# A minibinder against a Bacillus DUF1878 family protein

The target was a DUF1878 family protein from Bacillus.

Target sequence: MNLNGEKQEVFDLGIELYEFYAAEELKNTDPFFAAARMKLYKSVLALAVNHDDLNEEEMTKIESLEDYEKILSTLPNNHLARRYYQGFQNVTPIIKSCVMADFRVSMQQFWSLIEKVLEKDSD

Starting binder: MRRRSASRRLRRILIALIEFAIDLYAERPHAHPELDRAFERLLRLLENNGVPPPELKEAERRYERVKEEREAA

Predicted structure:
Amino acid sequence: MNLNGEKQEVFDLGIELYEFYAAEELKNTDPFFAAARMKLYKSVLALAVNHDDLNEEEMTKIESLEDYEKILSTLPNNHLARRYYQGFQNVTPIIKSCVMADFRVSMQQFWSLIEKVLEKDSD
Amino acid sequence: MRRRSASRRLRRILIALIEFAIDLYAERPHAHPELDRAFERLLRLLENNGVPPPELKEAERRYERVKEEREAA
Repeated sequence: MNLNGEKQEVFDLGIELYEFYAAEELKNTDPFFAAARMKLYKSVLALAVNHDDLNEEEMTKIESLEDYEKILSTLPNNHLARRYYQGFQNVTPIIKSCVMADFRVSMQQFWSLIEKVLEKDSD
Repeated sequence: MRRRSASRRLRRILIALIEFAIDLYAERPHAHPELDRAFERLLRLLENNGVPPPELKEAERRYERVKEEREAA
């Protein structure tokens, strides 16, 4: 599934900003885990910009990669969020745990982004 | 229309990315023209998605304030 032009531009900008963020983190992060974090970030951002079919309640309950994997399983196999996540399908549970611990710290801003996108605020 | 709903959600994403860009500038010890370009593109996308001029001016003012504070440091 391809993003339309405006969604693609938003996605590209989100990647650019994350790359600025990650430049400092790469100095202190194993390159293997930094690359894994980037793939996860791209997957999450792709989901956020192309979220027409998502159940908002399911998104607010993501506390683990297993929760996220359940959400991805409801999407078409060619969905961009699933394609970016393919890098985790063959990693060991130990690597997934390390990435998740790092993800909670470094990705919380974008997890909140998904929640805000799906939330219909009362304000 | 489905595009209208997606457009409102894109607006919320863009606002979050604007906040991210401002935070990145405030936290880094040096300026990057790439952040300036990204911020300008985000503003253009917000305008294209119907954000009114006062909100665009406020976002721009916040970004410029961070730049001025950084230059003074």

All structures and binding outcomes here were predicted by a model, and none was measured experimentally.

## The first helix and the loop

The first trial combined Arg12Lys and Ile13Val in the binder's first helix. Arg12 had hydrogen-bonded to the target backbone at Lys116 and Glu119, while Ile13 had rested against target Ala48, Val49 and Val117. The result was a predicted gain, and both mutations were carried forward. Lys12 touched target Val117 and formed a salt bridge with Asp121, and Val13 kept target Ala48 and Val117. Smaller side chains may have let the helix settle better, though neither mutation could be credited alone.

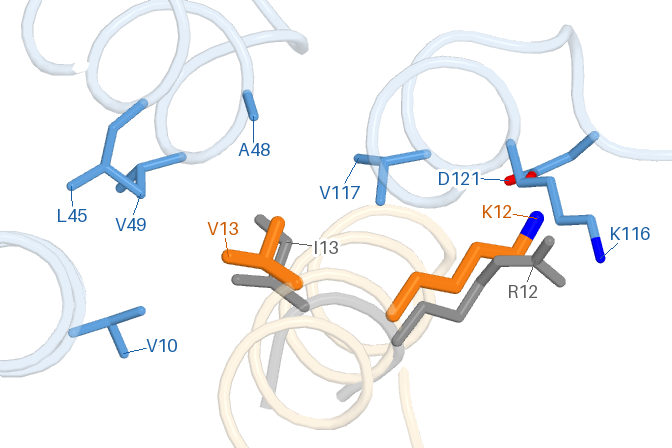
Arg12Lys and Ile13Val near target Ala48, Val117 and Asp121, with old side chains gray, new ones orange and target residues blue. The close-ups each come from a single predicted structure, whose polar contacts are dashed; some don't hold up in repeat predictions, and the text doesn't count them.

Next came Phe20Leu, with Leu35Phe in the second helix. Binder Phe20 had nestled among target Leu17, Tyr21, Tyr41 and Met107, and Leu35 had touched the target's own Phe20. This pair was far less likely to bind, by the model, than the best design so far. Leu20 met target Gln109 and Phe110 instead, while Phe35 reached target Leu17 and Phe20. The added ring apparently could not replace the one removed.

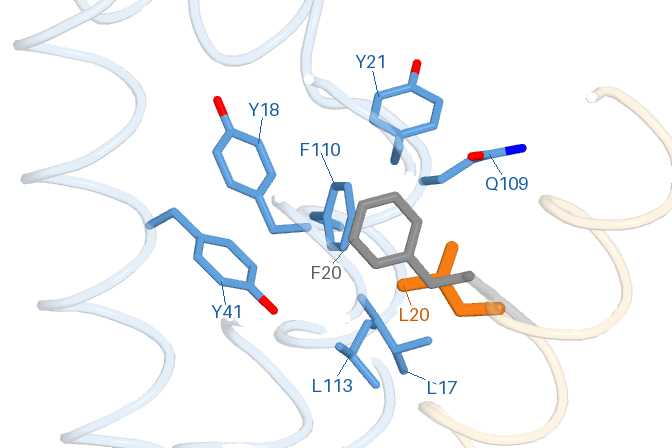
Phe20Leu beside target Leu17, Tyr21, Gln109 and Phe110.

Phe20Pro changed the same aromatic residue alone and brought a large predicted loss. Pro20 touched only target Phe110. It probably left the hydrophobic pocket unfilled, and proline, lacking a backbone amide hydrogen, may also have disturbed the helix.

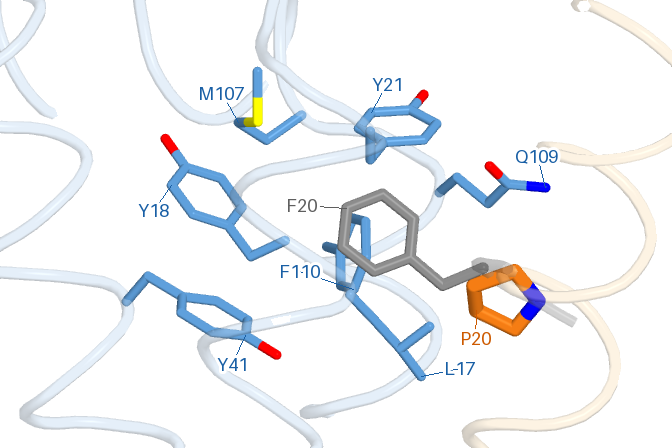
Phe20Pro near target Tyr21, Met107 and Phe110.

In the binder's loop, Arg28Ile replaced a residue that lay against target Phe20 and Glu24 and hydrogen-bonded to the backbone of target Phe20 and Tyr21. The model predicted a loss. Ile28 merely grazed target Glu24, suggesting that a short, uncharged side chain suited this acidic edge poorly.

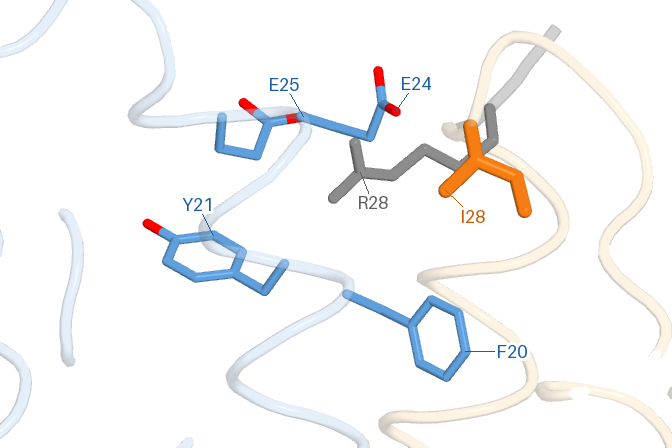
Arg28Ile near target Phe20, Tyr21 and Glu24.

## Contacts along both helices

Leu45Tyr altered a second-helix residue that leaned on target Glu6 and Glu9. Binding became much less likely, by the model, and no reliable arrangement of the complex emerged. Tyrosine may have been too bulky, but there were no trustworthy contacts to confirm this.

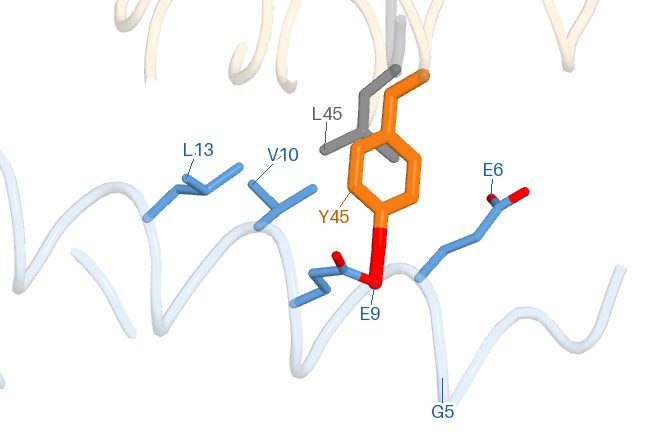
Leu45Tyr near target Glu6, Glu9 and Val10.

Val13Ile restored the starting residue, and Arg28Tyr accompanied it. Val13 had touched target Ala48 and Val117, and Arg28 had held target Phe20, Tyr21 and Glu24. Together the mutations gave a predicted loss. Ile13 contacted target Val10, Val49 and Val117, while Tyr28 lay on target Phe20 and Glu24 and hydrogen-bonded to Glu25. Either the extra bulk at 13 or the missing charge at 28 could have been responsible.

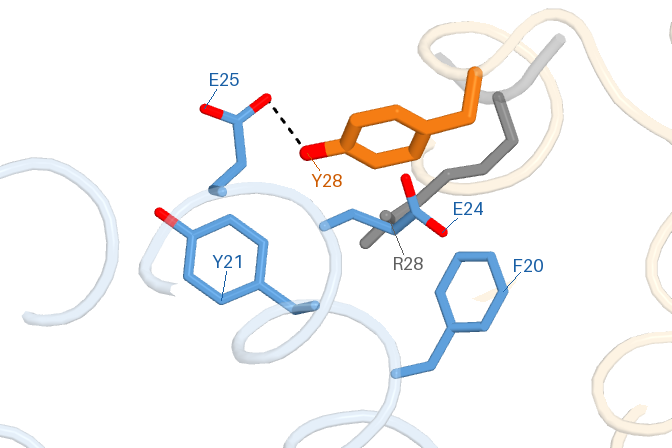
Arg28Tyr beside target Phe20, Glu24 and Glu25.

Arg8His and Arg41Asn removed a positive charge from each helix. Arg8 had only brushed target Asp121, whereas Arg41 had paired with target Glu9 and touched Leu13. The prediction was essentially unchanged, and neither mutation was kept. His8 found no stable partner and Asn41 stayed on target Leu13. Binder Arg44 took over the salt bridge to target Glu9, which may have compensated.

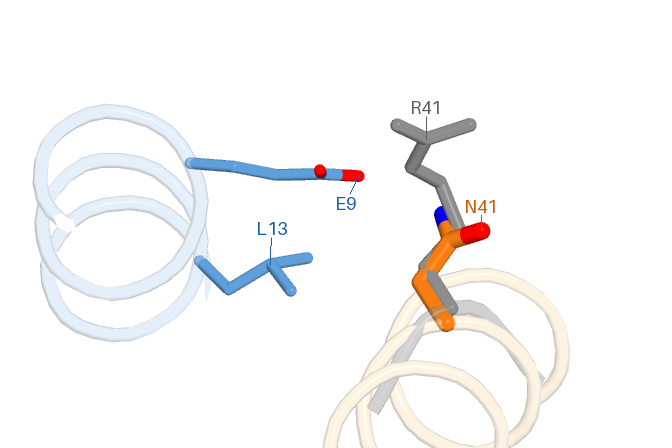
Arg41Asn beside target Glu9 and Leu13.

Arg41Asp reversed the charge of that same partner of target Glu9. Predicted binding again held level, and arginine stayed. Asp41 touched target Leu13 and sat near the like-charged Glu9, with which binder Arg44 once more paired. The charge at 41 therefore seemed dispensable with another arginine nearby.

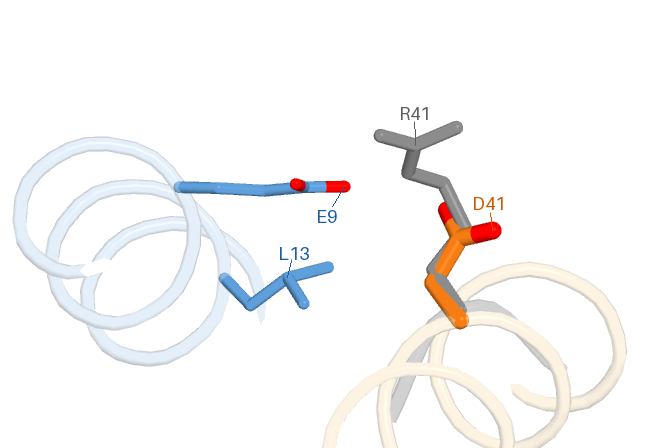
Arg41Asp beside target Glu9 and Leu13.

## Around target Leu17, Phe20 and Tyr21

Leu24Met changed a first-helix residue in contact with target Leu17, Phe20 and Tyr21. The variant was less likely to bind, by the model. Met24 kept those partners, but binder Ala21 lost touch with target Leu17, and binder His32 with target Phe20. Leucine's compact, branched shape probably supported the surrounding packing better than a flexible chain.

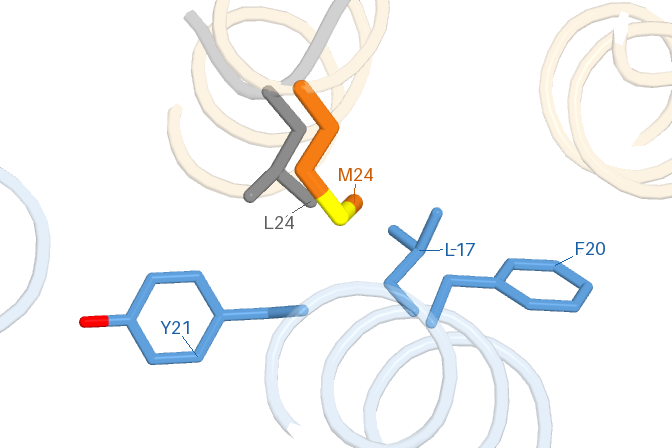
Leu24Met against target Leu17, Phe20 and Tyr21.

Phe20Ala stripped away the binder ring that sat among target Leu17, Tyr21, Tyr41 and Met107. A large predicted loss followed, and Ala20 reached only target Phe110. Because alanine favors helices, the likely cause was the vacated pocket, an explanation that also fitted leucine and proline.

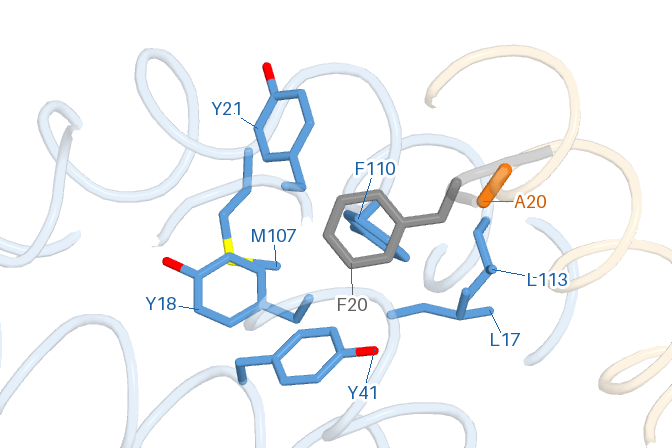
Phe20Ala near target Leu17, Tyr21, Tyr41 and Phe110.

Arg28Lys exchanged the loop arginine, with its backbone hydrogen bonds and contact with target Glu24, for another basic residue. The model saw little difference, and Arg28 was retained. Lys28 touched only target Phe20. The hydrogen bonds thus appeared to matter less than a long, positive side chain near target Glu24 and Glu25.

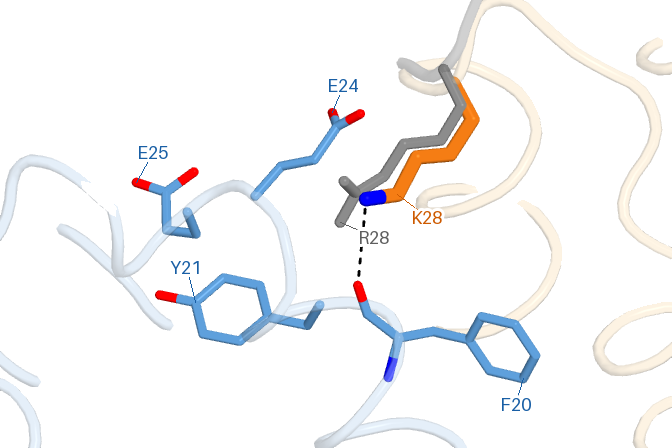
Arg28Lys near target Phe20, Glu24 and Glu25.

Leu24Lys and Leu45Val were tried together. Binder Leu24 had covered target Leu17, Phe20 and Tyr21, and binder Leu45 had met target Glu6 and Glu9. The predicted loss was large, and the model could not place the binder with confidence. A charge in the hydrophobic patch was a plausible cause, as was valine's shorter reach, but the trial did not separate them.

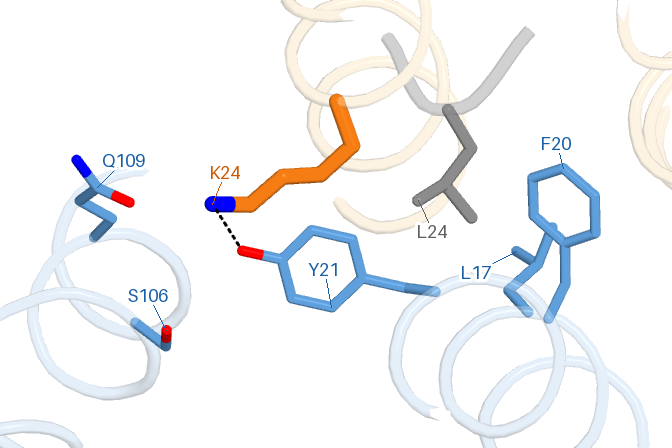
Leu24Lys near target Leu17, Phe20 and Tyr21.

Leu42Trp enlarged a second-helix residue that rested on target Leu13. By the model, this design was far less likely to bind, and its placement was uncertain. The indole ring may have crowded the interface or the binder's own helices, though contacts could not settle the point.

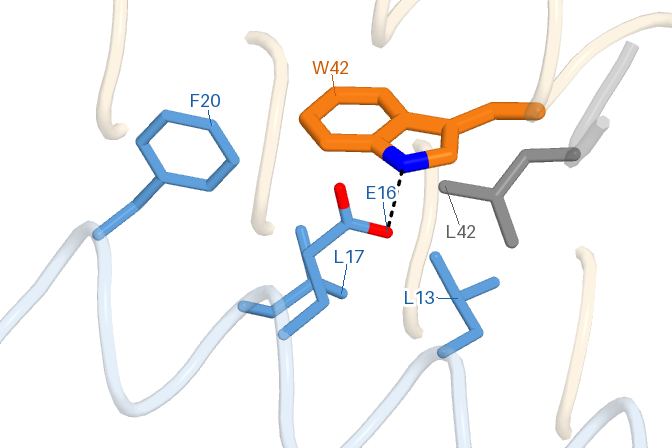
Leu42Trp near target Leu13, Glu16 and Leu17.

## The face of the first helix

Arg9Met was combined with Arg41Ala. Arg9 had touched target His51 and formed salt bridges with Glu56 and Asp121, while Arg41 had engaged target Glu9 and Leu13. The outcome was a predicted loss. Met9 only skimmed target Ala48, His51 and Leu118, Ala41 kept target Leu13, and binder Lys12 lost its bridge to target Asp121. Since position 41 had tolerated other changes, losing Arg9 was the likelier cause, although it was never tested alone.

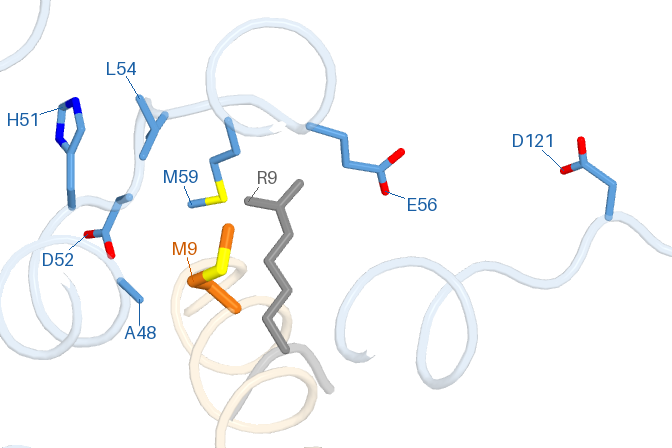
Arg9Met near target His51, Glu56 and Asp121.

Leu17Tyr replaced the binder leucine that faced target Gly14 and Leu17. Predicted binding fell. Tyr17 hydrogen-bonded to the target backbone at Val10 and Gly14 and extended its packing to Val10, Leu13 and Leu45. However, binder Phe20 lost target Tyr41 and binder Ala21 lost target Leu17, so the ring may have made its contacts at its neighbors' expense.

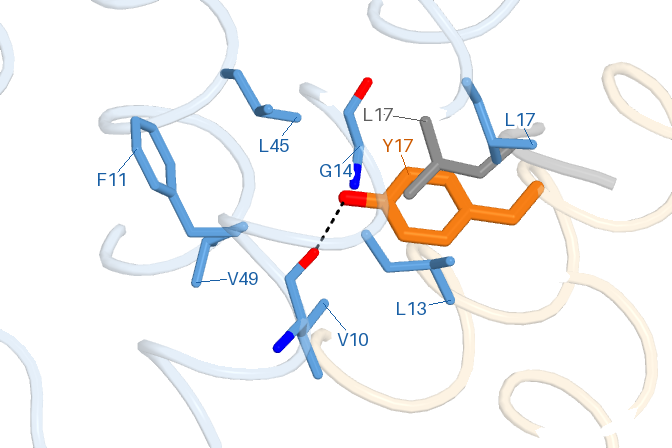
Leu17Tyr among target Val10, Leu13, Gly14 and Leu17.

Ala16Thr lengthened a small binder side chain that touched target Leu113. This design was more likely to bind, by the model, and became the best design so far. Thr16 kept target Leu113 and added Gln109 and Phe110, although binder Lys12 parted from target Val117 and Asp121. Threonine probably filled spare room at a partly polar, partly hydrophobic spot.

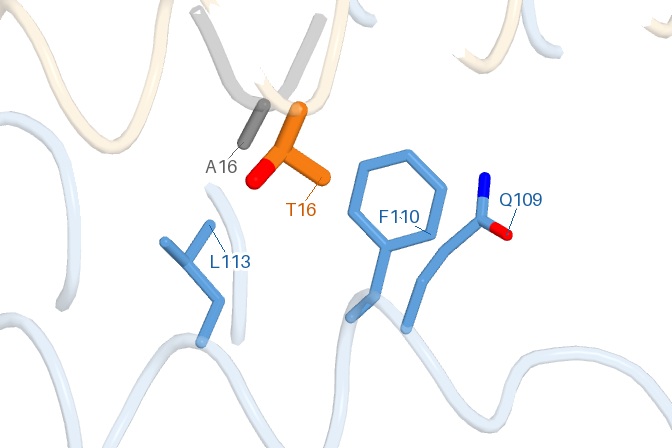
Ala16Thr against target Gln109, Phe110 and Leu113.

## The two ends of the first helix

With Thr16 in place, Ser5Arg was paired with Arg28Tyr. Ser5 had scarcely reached target Asp121, while Arg28 lay on target Phe20 and Glu24 and bonded to the Phe20 backbone. The pair produced a predicted loss. Arg5 formed a salt bridge with target Glu56, and Tyr28 touched target Phe20, Glu24 and Glu25, hydrogen-bonding to the last. The new bridge perhaps could not offset the loop's missing charge.

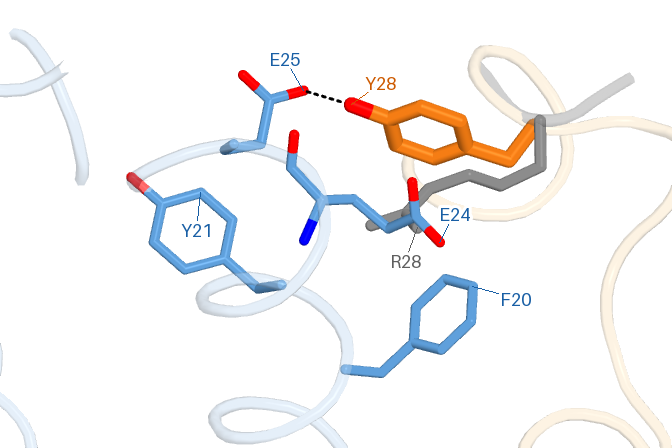
Arg28Tyr against target Phe20, Glu24 and Glu25.

Ala6Ser changed a binder residue with no lasting target contact. The prediction hardly moved, and alanine was kept. Ser6 made a hydrogen bond to target His51 through its backbone, but such a bond at the rim probably added little over bonding to water.

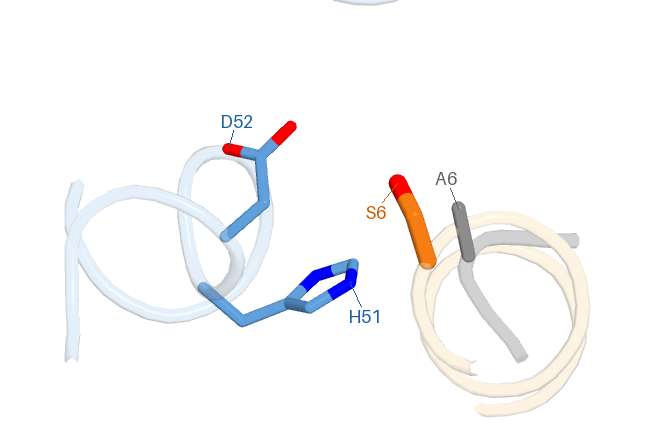
Ala6Ser near target His51 and Asp52.

Arg28Tyr was then tried alone, replacing the arginine that held target Phe20 and Glu24. The design was less likely to bind, by the model. Tyr28 touched target Glu24 and hydrogen-bonded to Glu25 but left Phe20. This mutation could thus account for the losses of both pairs containing it, and it supported a preference for positive charge here.

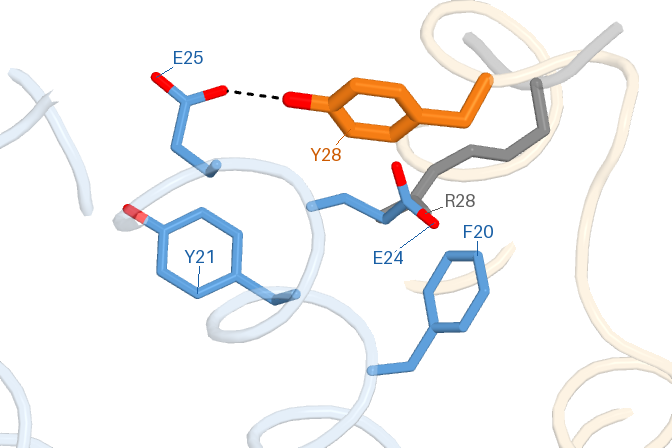
Arg28Tyr near target Phe20, Glu24 and Glu25.

## What the target wants from a binder

The best design overall carried Arg12Lys, Ile13Val and Ala16Thr. It had a confidently modelled interface and showed a large predicted gain over the start.

Final binder: MRRRSASRRLRKVLITLIEFAIDLYAERPHAHPELDRAFERLLRLLENNGVPPPELKEAERRYERVKEEREAA

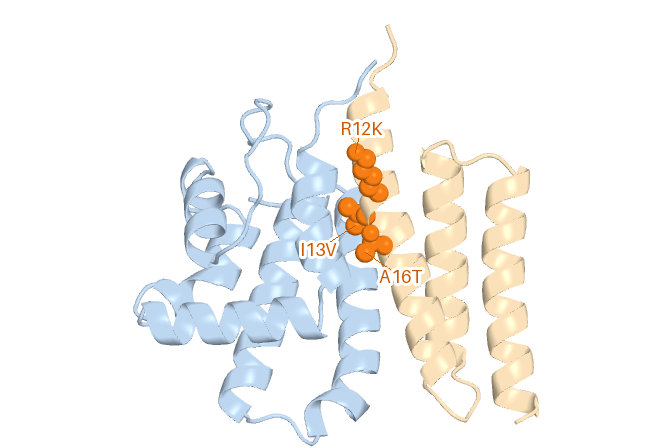
The final complex, with the target pale blue, the binder pale orange and side chains that differ from the start as orange spheres.

The predictions favored a closely fitted hydrophobic face on the binder's first helix. It needed phenylalanine at 20, against target Leu17, Tyr21, Met107 and Phe110, flanked by leucines at 17 and 24. Threonine was preferred to alanine at 16, and Lys12 with Val13 was favored as a pair. On the second helix, the model preferred leucine at 42, on target Leu13, and at 45, beside target Glu6 and Glu9.

At the edges, the predictions favored arginine or lysine at binder position 28 and, less certainly, arginine at 9, while positions 6, 8 and 41 tolerated the alternatives of serine, histidine, and asparagine or aspartate, respectively. They argued against shrinking binder Phe20, replacing Leu24, putting large aromatic rings at 17, 42 or 45, and removing the charge at 28. New hydrogen bonds or salt bridges did not by themselves ensure a predicted gain.